Biochemist: A loop lysine sits amid several other lysines at this site on an AsnC/Lrp ligand binding domain-containing protein, and an antibody Fv faces it.

Target: MVVKAYVLVQAQLGMARSVAKAVTKIKGVKMVHAVTGVYDVIAYLELSDMTSLSELVIKKIQSAKGVERTHTAIVV

Starting Fv: VH: EVQLVESGGGLVQPGGSLRLSCAASGFSVRDYVIHWVRQAPGKGLEWVASIKPQLEATYYADSVKGRFTISADTSKNTAYLQMNSLRAEDTAVYYCAREEGDKDFAYWGQGTLVTVSS VL: DIQMTQSPSSLSASVGDRVTITCRASQSIDYDLAWYQQKPGKAPKLLIYSATKLQSGVPSRFSGSRSGTDFTLTISSLQPEDFATYYCQQDYDPLYTFGQGTKVEIK

In silico complex, binder last:
């Protein structure tokens, strides 16, 4: 059973590419793109459960250098 | 259903080259992280390399960086480990493994033996 | 990189015994640790992921726990099929490292 989610990242000025590169290293991350618009990076994730998803967002993505805030959209 | 089959191991002299294959079935190598993990005779497990094909991202252990190259060919549904400048300490059984979410080594192949000796 | 130190290197036990194997990380790795079982001539098999979560199909006699940087694999009642070598592995850092292994032998 796999939980699928998108994490939308706002990054510090000039750091979208470095944030995207850092996020590619995280387990469960399937795709990452630096993007234009309100958000700077979009990541697609697959994880074992909702607890794993919350921990990954808090411990790995939100803590990455240059990340200011995140929004997580769970795939239904 | 998910299966990984390594091949390409053998005997090679120091300084030589060898390419290992990891043939996948039951999934597309494009969609998953594939790893190589090795085990020297009588020793423990050592991670070697990883590829995330959709991200075009590769990672290597310091012990093999600059000498080994991991790649994937989606049309053949196969991952590869090109090993150059081989050394005696590269002698090991080489396993390929696939991730499943937050499980980095959820599926394993049977391994292929590489022997580097003069 | 992150060093994983397993203890003991080997142990002997009888069927039915409670077996405990410890793995210590050289730095904080949160719950990012997995346990594997390997029998001679076979590939490793995932037992525990995220330090405490049991992999599908693994008997409930296997459990994992964490206290700070110390991680424990417990087999509550050792069975004949549990004689194997056990490895911990950190996945906190994508440069993965394994413990050196613990061989469990029948007494």
């Amino acid at each position: 059973m796999v939980v699928k989610a998108y994490v939308l990242v706002q990054a510090q000025l000039g750091m979208a590419r470095s944030v995207a590169k850092a996020v590619t290293k995280i387990k469960g991350v399937k795709m990452v793109h630096a993007v234009t618009g309100v958000y700077d990076v979009i990541a697609y994730l697959e994880l074992s459960d909702m607890t794993s998803l919350s921990e990954l967002v808090i411990k790995k993505i939100q803590s990455a250098k240059g990340v200011e805030r995140t929004h997580t959209a769970i795939v239904v | 259903e998910v299966q990984l089959v390594e091949s390409g191991g053998g005997l090679v002299q120091p300084g030589g080259s060898l390419r290992l294959s990891c043939a996948a079935s039951g999934f597309s190598v494009r969609d998953y992280v594939i790893h190589w993990v090795r085990q020297a005779p009588g020793k423990g497990l050592e991670w070697v390399a990883s590829i995330k094909p959709q991200l075009e991202a590769t990672y290597y252990a310091d012990s093999v960086k600059g000498r080994f190259t991991i790649s994937a060919d989606t049309s053949k549904n196969t991952a590869y480990l090109q090993m150059n400048s081989l050394r005696a300490e590269d002698t090991a059984v080489y396993y390929c493994a696939r991730e499943e979410g937050d499980k980095d080594f959820a599926y394993w192949g049977q391994g292929t033996l590489v022997t580097v000796s003069s | 990189d992150i060093q994983m130190t397993q203890s003991p290197s080997s142990l002997s036990a009888s069927v039915g015994d409670r077996v405990t194997i410890t793995c210590r990380a050289s730095q904080s790795i949160d719950y990012d640790l997995a346990w594997y079982q390997q029998k001679p001539g076979k590939a490793p098999k995932l037992l525990i992921y995220s330090a405490t979560k049991l992999q599908s199909g693994v008997p409930s006699r296997f459990s994992g726990s964490r206290s700070g940087t110390d991680f424990t694999l417990t087999i509550s009642s050792l069975q004949p099929e549990d004689f194997a070598t056990y490895y911990c592995q950190q996945d906190y850092d994508p440069l993965y490292t394994f413990g050196q292994g613990t061989k469990v032998e029948i007494k």

Structural biologist: That is K27, initially salt-bridged to light D32 and light D91. Numbering runs sequentially along each chain, and residues without a heavy or light label are the target's. Every structure and binding outcome here is computed, not measured.

Biochemist: What does heavy L55Q/D102P do?

Structural biologist: Predicted affinity is lower. Heavy L55 rests against T24, K30, M31 and V32, while heavy D102 hydrogen-bonds to S48 and S52. The mutant has no reliable placement, but glutamine is more polar than leucine and proline cannot make those side-chain bonds.

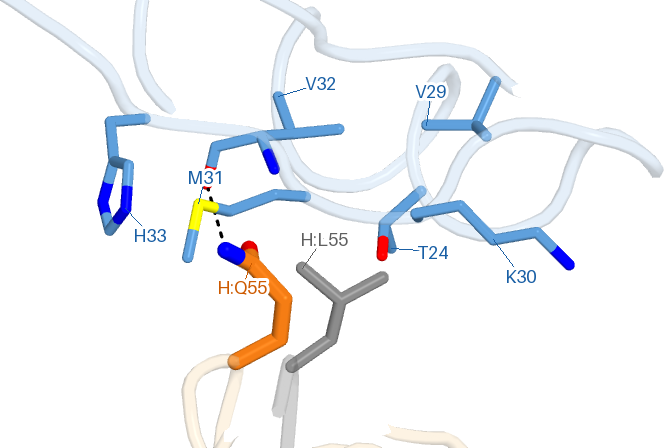
Heavy L55Q near T24 and K30 to V32, with the old side chain gray, the new orange and target residues blue. Each close-up shows one of several predicted models, with close polar atoms joined by dashes; the discussion ignores those that don't recur across predictions.

Biochemist: And light D30G/Y49R/Y92E?

Structural biologist: Predicted binding is weaker. In the parent sequence, light D30 grazes E55 and K59, light Y49 lies against S48, and light Y92 against K60. The new arrangement is uncertain, so no single mutation can be blamed.

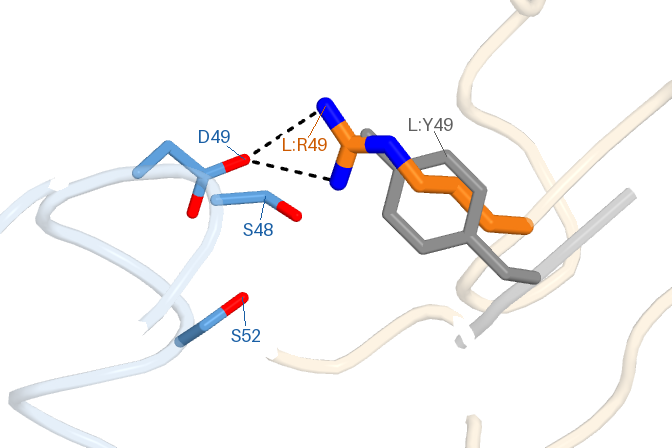
Light Y49R with S48, D49 and S52.

Biochemist: How about heavy L55F with light K53R?

Structural biologist: It is a poorer predicted binder, with no dependable pose. Light K53 normally salt-bridges D49 and hydrogen-bonds to S52. Both mutations keep the general chemistry but add bulk, so shape may matter.

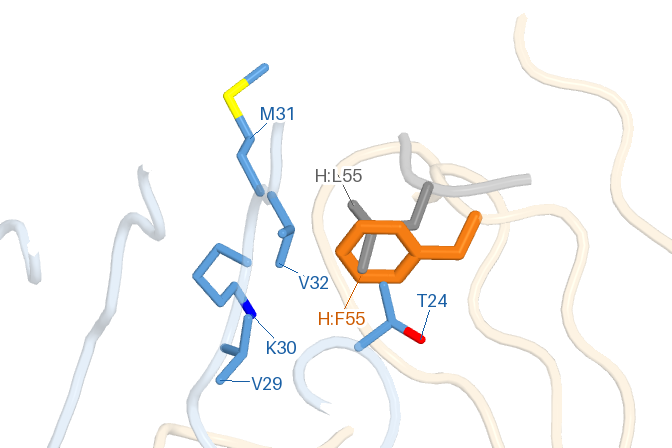
Heavy L55F with T24 and V29 to V32.

Biochemist: Heavy Q54D with light K53L?

Structural biologist: Predicted affinity decreases. Heavy Q54 only brushes K30 and M31, whereas leucine at light 53 cannot pair with D49 or S52. That seems the likelier cost, though the complex is too uncertain to confirm it.

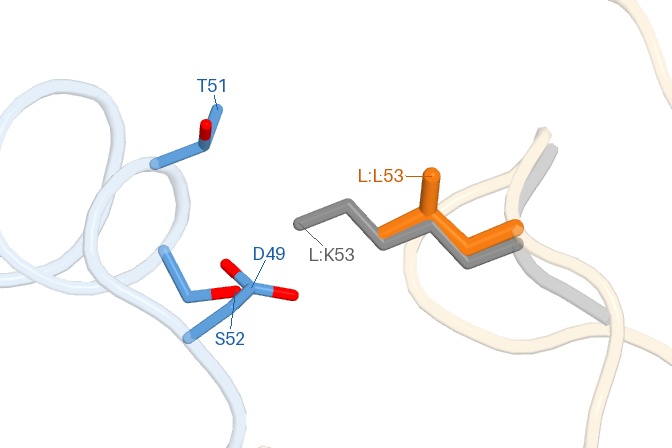
Light K53L with D49, T51 and S52.

Biochemist: What about heavy Y32E/G101Y with light Y31H?

Structural biologist: Predicted affinity increases, making this the parent sequence. Heavy 32 goes from skimming K30 to salt-bridging it, replacing heavy E99 there. Heavy Y101 covers V2, E46 and L47, where glycine offers little. Light 31 has no steady contact either way. Heavy D102 adds a bond to the S48 backbone, and heavy D104 replaces light D32 at K27. Charge pairing and packing plausibly both help.

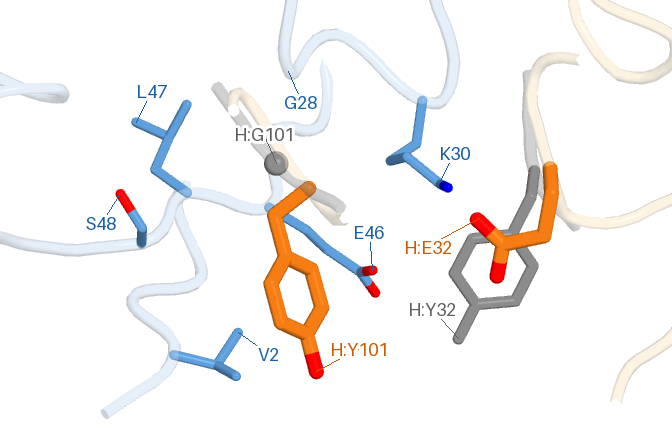
Heavy G101Y/Y32E with V2, K30, E46 and L47.

Biochemist: Heavy L55M/Y101F?

Structural biologist: This design is predicted to bind more weakly. Methionine is more flexible than the leucine against T24, K30 and M31, and phenylalanine lacks the hydroxyl of the tyrosine over V2, E46 and L47. Without a trustworthy pose, the cause stays open.

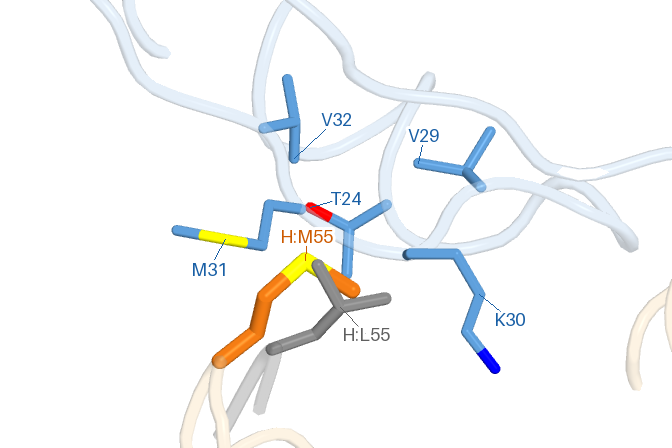
Heavy L55M with T24 and V29 to V32.

Biochemist: What happens with heavy E32D/Y101G?

Structural biologist: Predicted affinity is much lower, and the placement is unresolved. Glycine removes the ring covering V2, E46 and L47, and the shorter aspartate may struggle to reach K30.

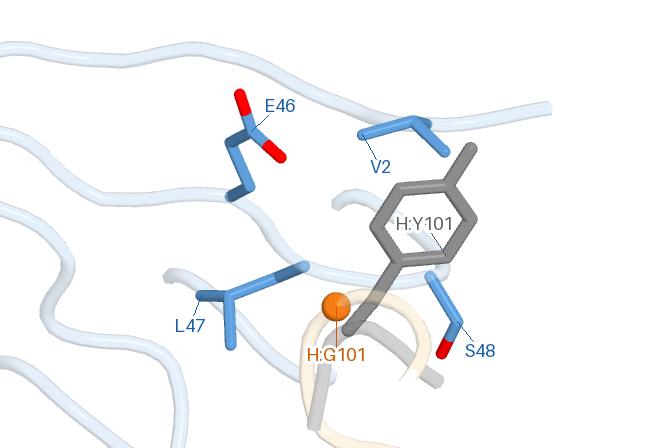
Heavy Y101G with V2, E46, L47 and S48.

Biochemist: And heavy D31Q/L55I/Y101M?

Structural biologist: It is a far poorer predicted binder, with no convincing pose. Heavy D31 bonds to K30 through backbone, which glutamine could retain, so I suspect the reshaped packing at heavy 55 and 101.

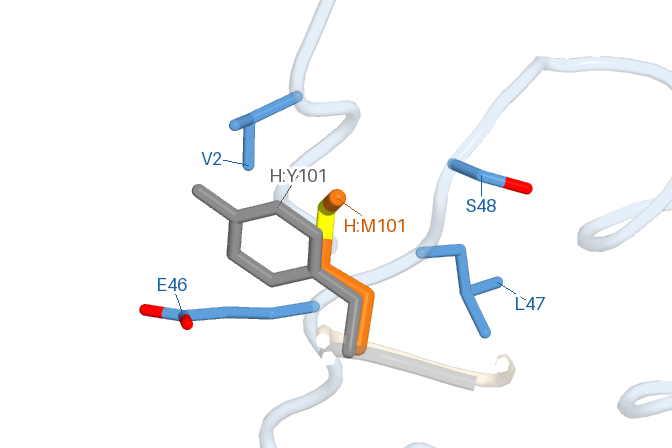
Heavy Y101M with V2, E46, L47 and S48.

Biochemist: Light D32N/Y92D?

Structural biologist: Predicted binding is stronger, and both mutations carry forward. Light Y92 has no steady contact in the parent sequence, but aspartate gains a salt bridge and a backbone hydrogen bond with K60. Light 32 leaves K60 to hydrogen-bond with K27, which loses its bridge to heavy D104. The pair appears to divide the two lysines between them.

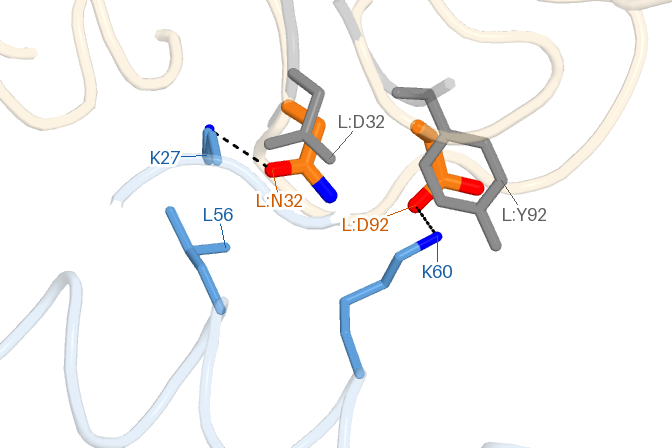
Light D32N/Y92D with K27, L56 and K60.

Biochemist: How does heavy L55D/E99W fare?

Structural biologist: Predicted affinity decreases sharply. Heavy 55 trades packing on T24, K30 and M31 for a hydrogen bond to T24. Heavy 99, previously marginal, presses on K27. Heavy K52 gains contacts, but heavy Y59 loses its bond to T24 and light N32 its bond to K27. The new contacts apparently cannot repay those losses.

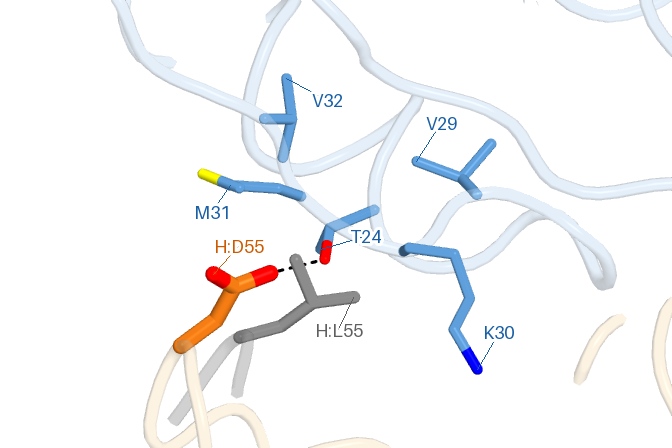
Heavy L55D with T24 and V29 to V32.

Biochemist: Heavy D104G/F105L?

Structural biologist: This is predicted to bind more tightly and becomes the parent sequence. Heavy D104 only grazes K27, heavy F105 has no steady contact, and neither replacement has one. However, heavy D102 gains a backbone bond with K27, heavy K103 meets S48, and light N32 settles against K27, while the bond from heavy Y59 to T24 is lost. The benefit looks indirect, perhaps through loop shape.

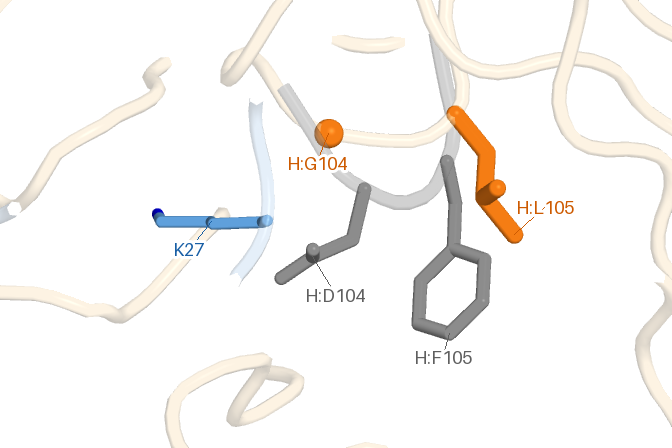
Heavy D104G/F105L with K27.

Biochemist: What about heavy Y101F with light Y49H?

Structural biologist: Predicted binding is much weaker. Phenylalanine still covers V2, E46 and L47, and light 49 still just brushes S48. Light N32 loses its hold on K27, but the contacts at the mutated positions do not explain the drop.

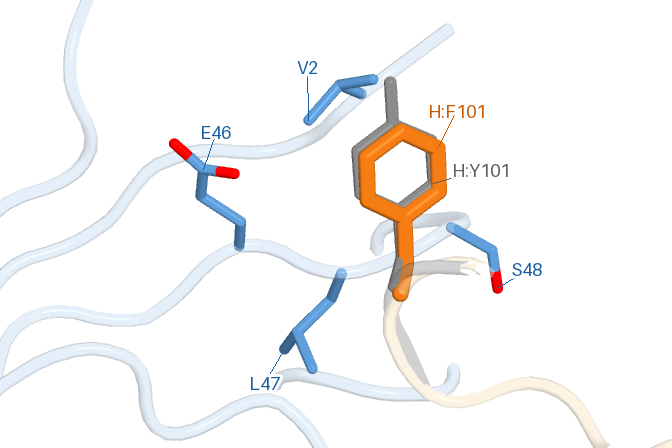
Heavy Y101F with V2, E46, L47 and S48.

Biochemist: Heavy Y101A/D102N with light N32D?

Structural biologist: Predicted affinity is far lower. Alanine keeps only L47, though heavy N102 preserves the aspartate's contacts. Light 32 abandons K27 for K60, light D92 loses its backbone bond there, and light D30 leaves L56. Heavy E32 also nears E46, a like charge. Several of these could contribute.

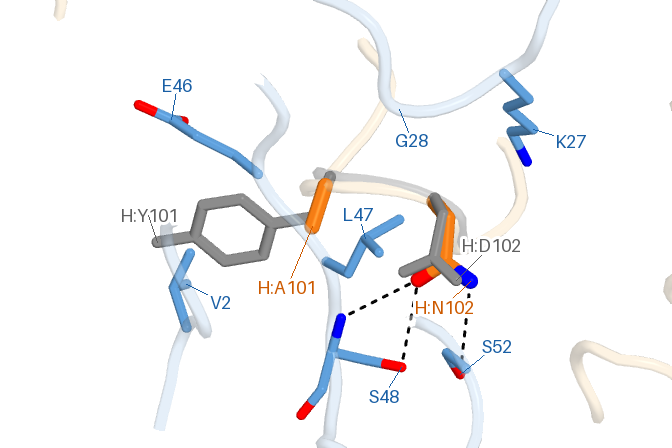
Heavy D102N/Y101A with V2, K27, L47, S48 and S52.

Biochemist: And heavy D31T/P53V?

Structural biologist: It is a better predicted binder, so both enter the parent sequence. Heavy 31 keeps its backbone bond to K30, and heavy 53 has no steady contact before or after. The contacts offer no explanation.

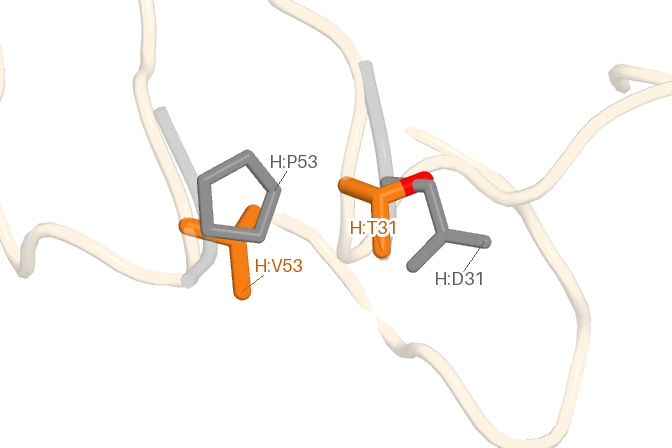
Heavy D31T/P53V, with no target residue close enough to draw.

Biochemist: Heavy Y101I with light P94G?

Structural biologist: Predicted affinity decreases. Isoleucine reaches L47 but not V2 or E46, and glycine gives up most of proline's contact with K25. Light N32 also stops packing on K27. Heavy Y59 gains hydrogen bonds to T24, seemingly too little compensation.

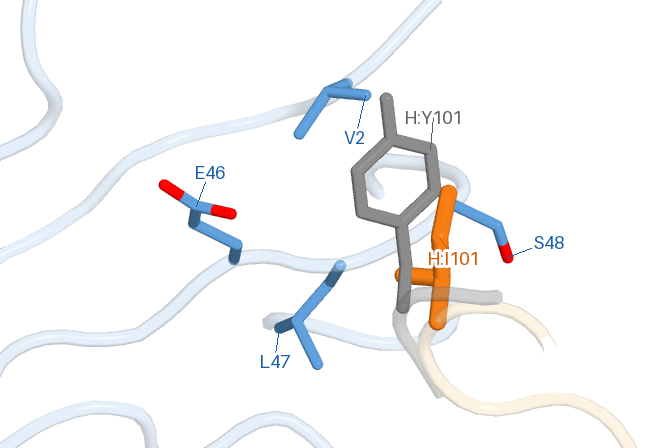
Heavy Y101I with V2, E46, L47 and S48.

Biochemist: Heavy D102N with light D91G?

Structural biologist: This design is predicted to bind far more weakly. Heavy N102 again retains its contacts, but light 91 loses its salt bridge and packing with K27. Light N32 releases K27 too, and light K53 loses S52. Stripping partners from K27 is a likely cause, although removing the charge at heavy 102 may also matter.

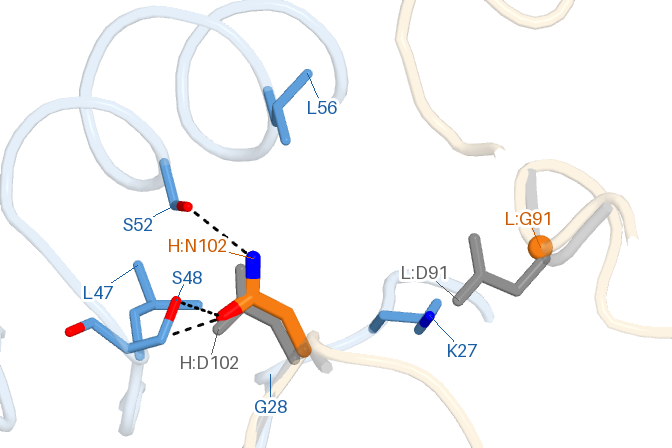
Heavy D102N and light D91G with K27, L47, S48 and S52.

Biochemist: Which design is best overall?

Structural biologist: The one carrying heavy D31T/Y32E/P53V/G101Y/D104G/F105L and light Y31H/D32N/Y92D. Its predicted affinity is much higher than at the start, and its interface is confidently modelled.

Final Fv: VH: EVQLVESGGGLVQPGGSLRLSCAASGFSVRTEVIHWVRQAPGKGLEWVASIKVQLEATYYADSVKGRFTISADTSKNTAYLQMNSLRAEDTAVYYCAREEYDKGLAYWGQGTLVTVSS VL: DIQMTQSPSSLSASVGDRVTITCRASQSIDHNLAWYQQKPGKAPKLLIYSATKLQSGVPSRFSGSRSGTDFTLTISSLQPEDFATYYCQQDDDPLYTFGQGTKVEIK

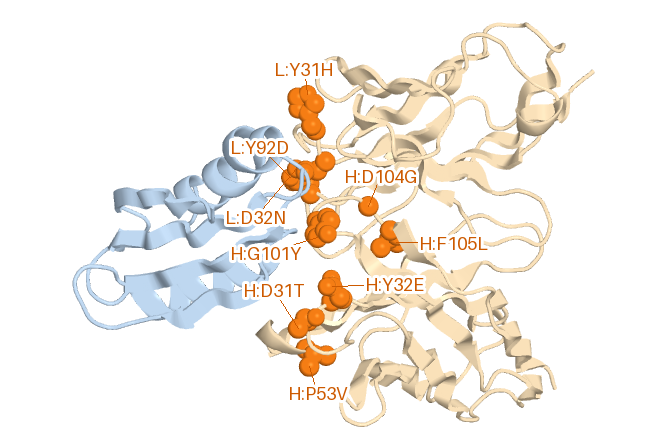
The final complex, target pale blue and binder pale orange, with side chains that differ from the start as orange spheres.

Biochemist: So what does this target want?

Structural biologist: The predictions favor well-placed partners for its lysines: light D91, light N32 and heavy D102 around K27, heavy E32 at K30, light D30 at K59, and light D92 at K60. Heavy D102 also bonds to S48 and S52, and light K53 supplies a positive charge for D49. For packing, they favor tyrosine at heavy 101 over V2, E46 and L47, leucine at heavy 55 against T24 and V29 to M31, and proline at light 94 against K25.

They disfavor loosening the contacts around K27 or replacing heavy L55, heavy Y101, heavy D102 or light K53, even with similar residues. Extra acid is not automatically helpful, as the designs with heavy L55D and light Y92E suggest. Because every design combines mutations, these preferences remain inferences.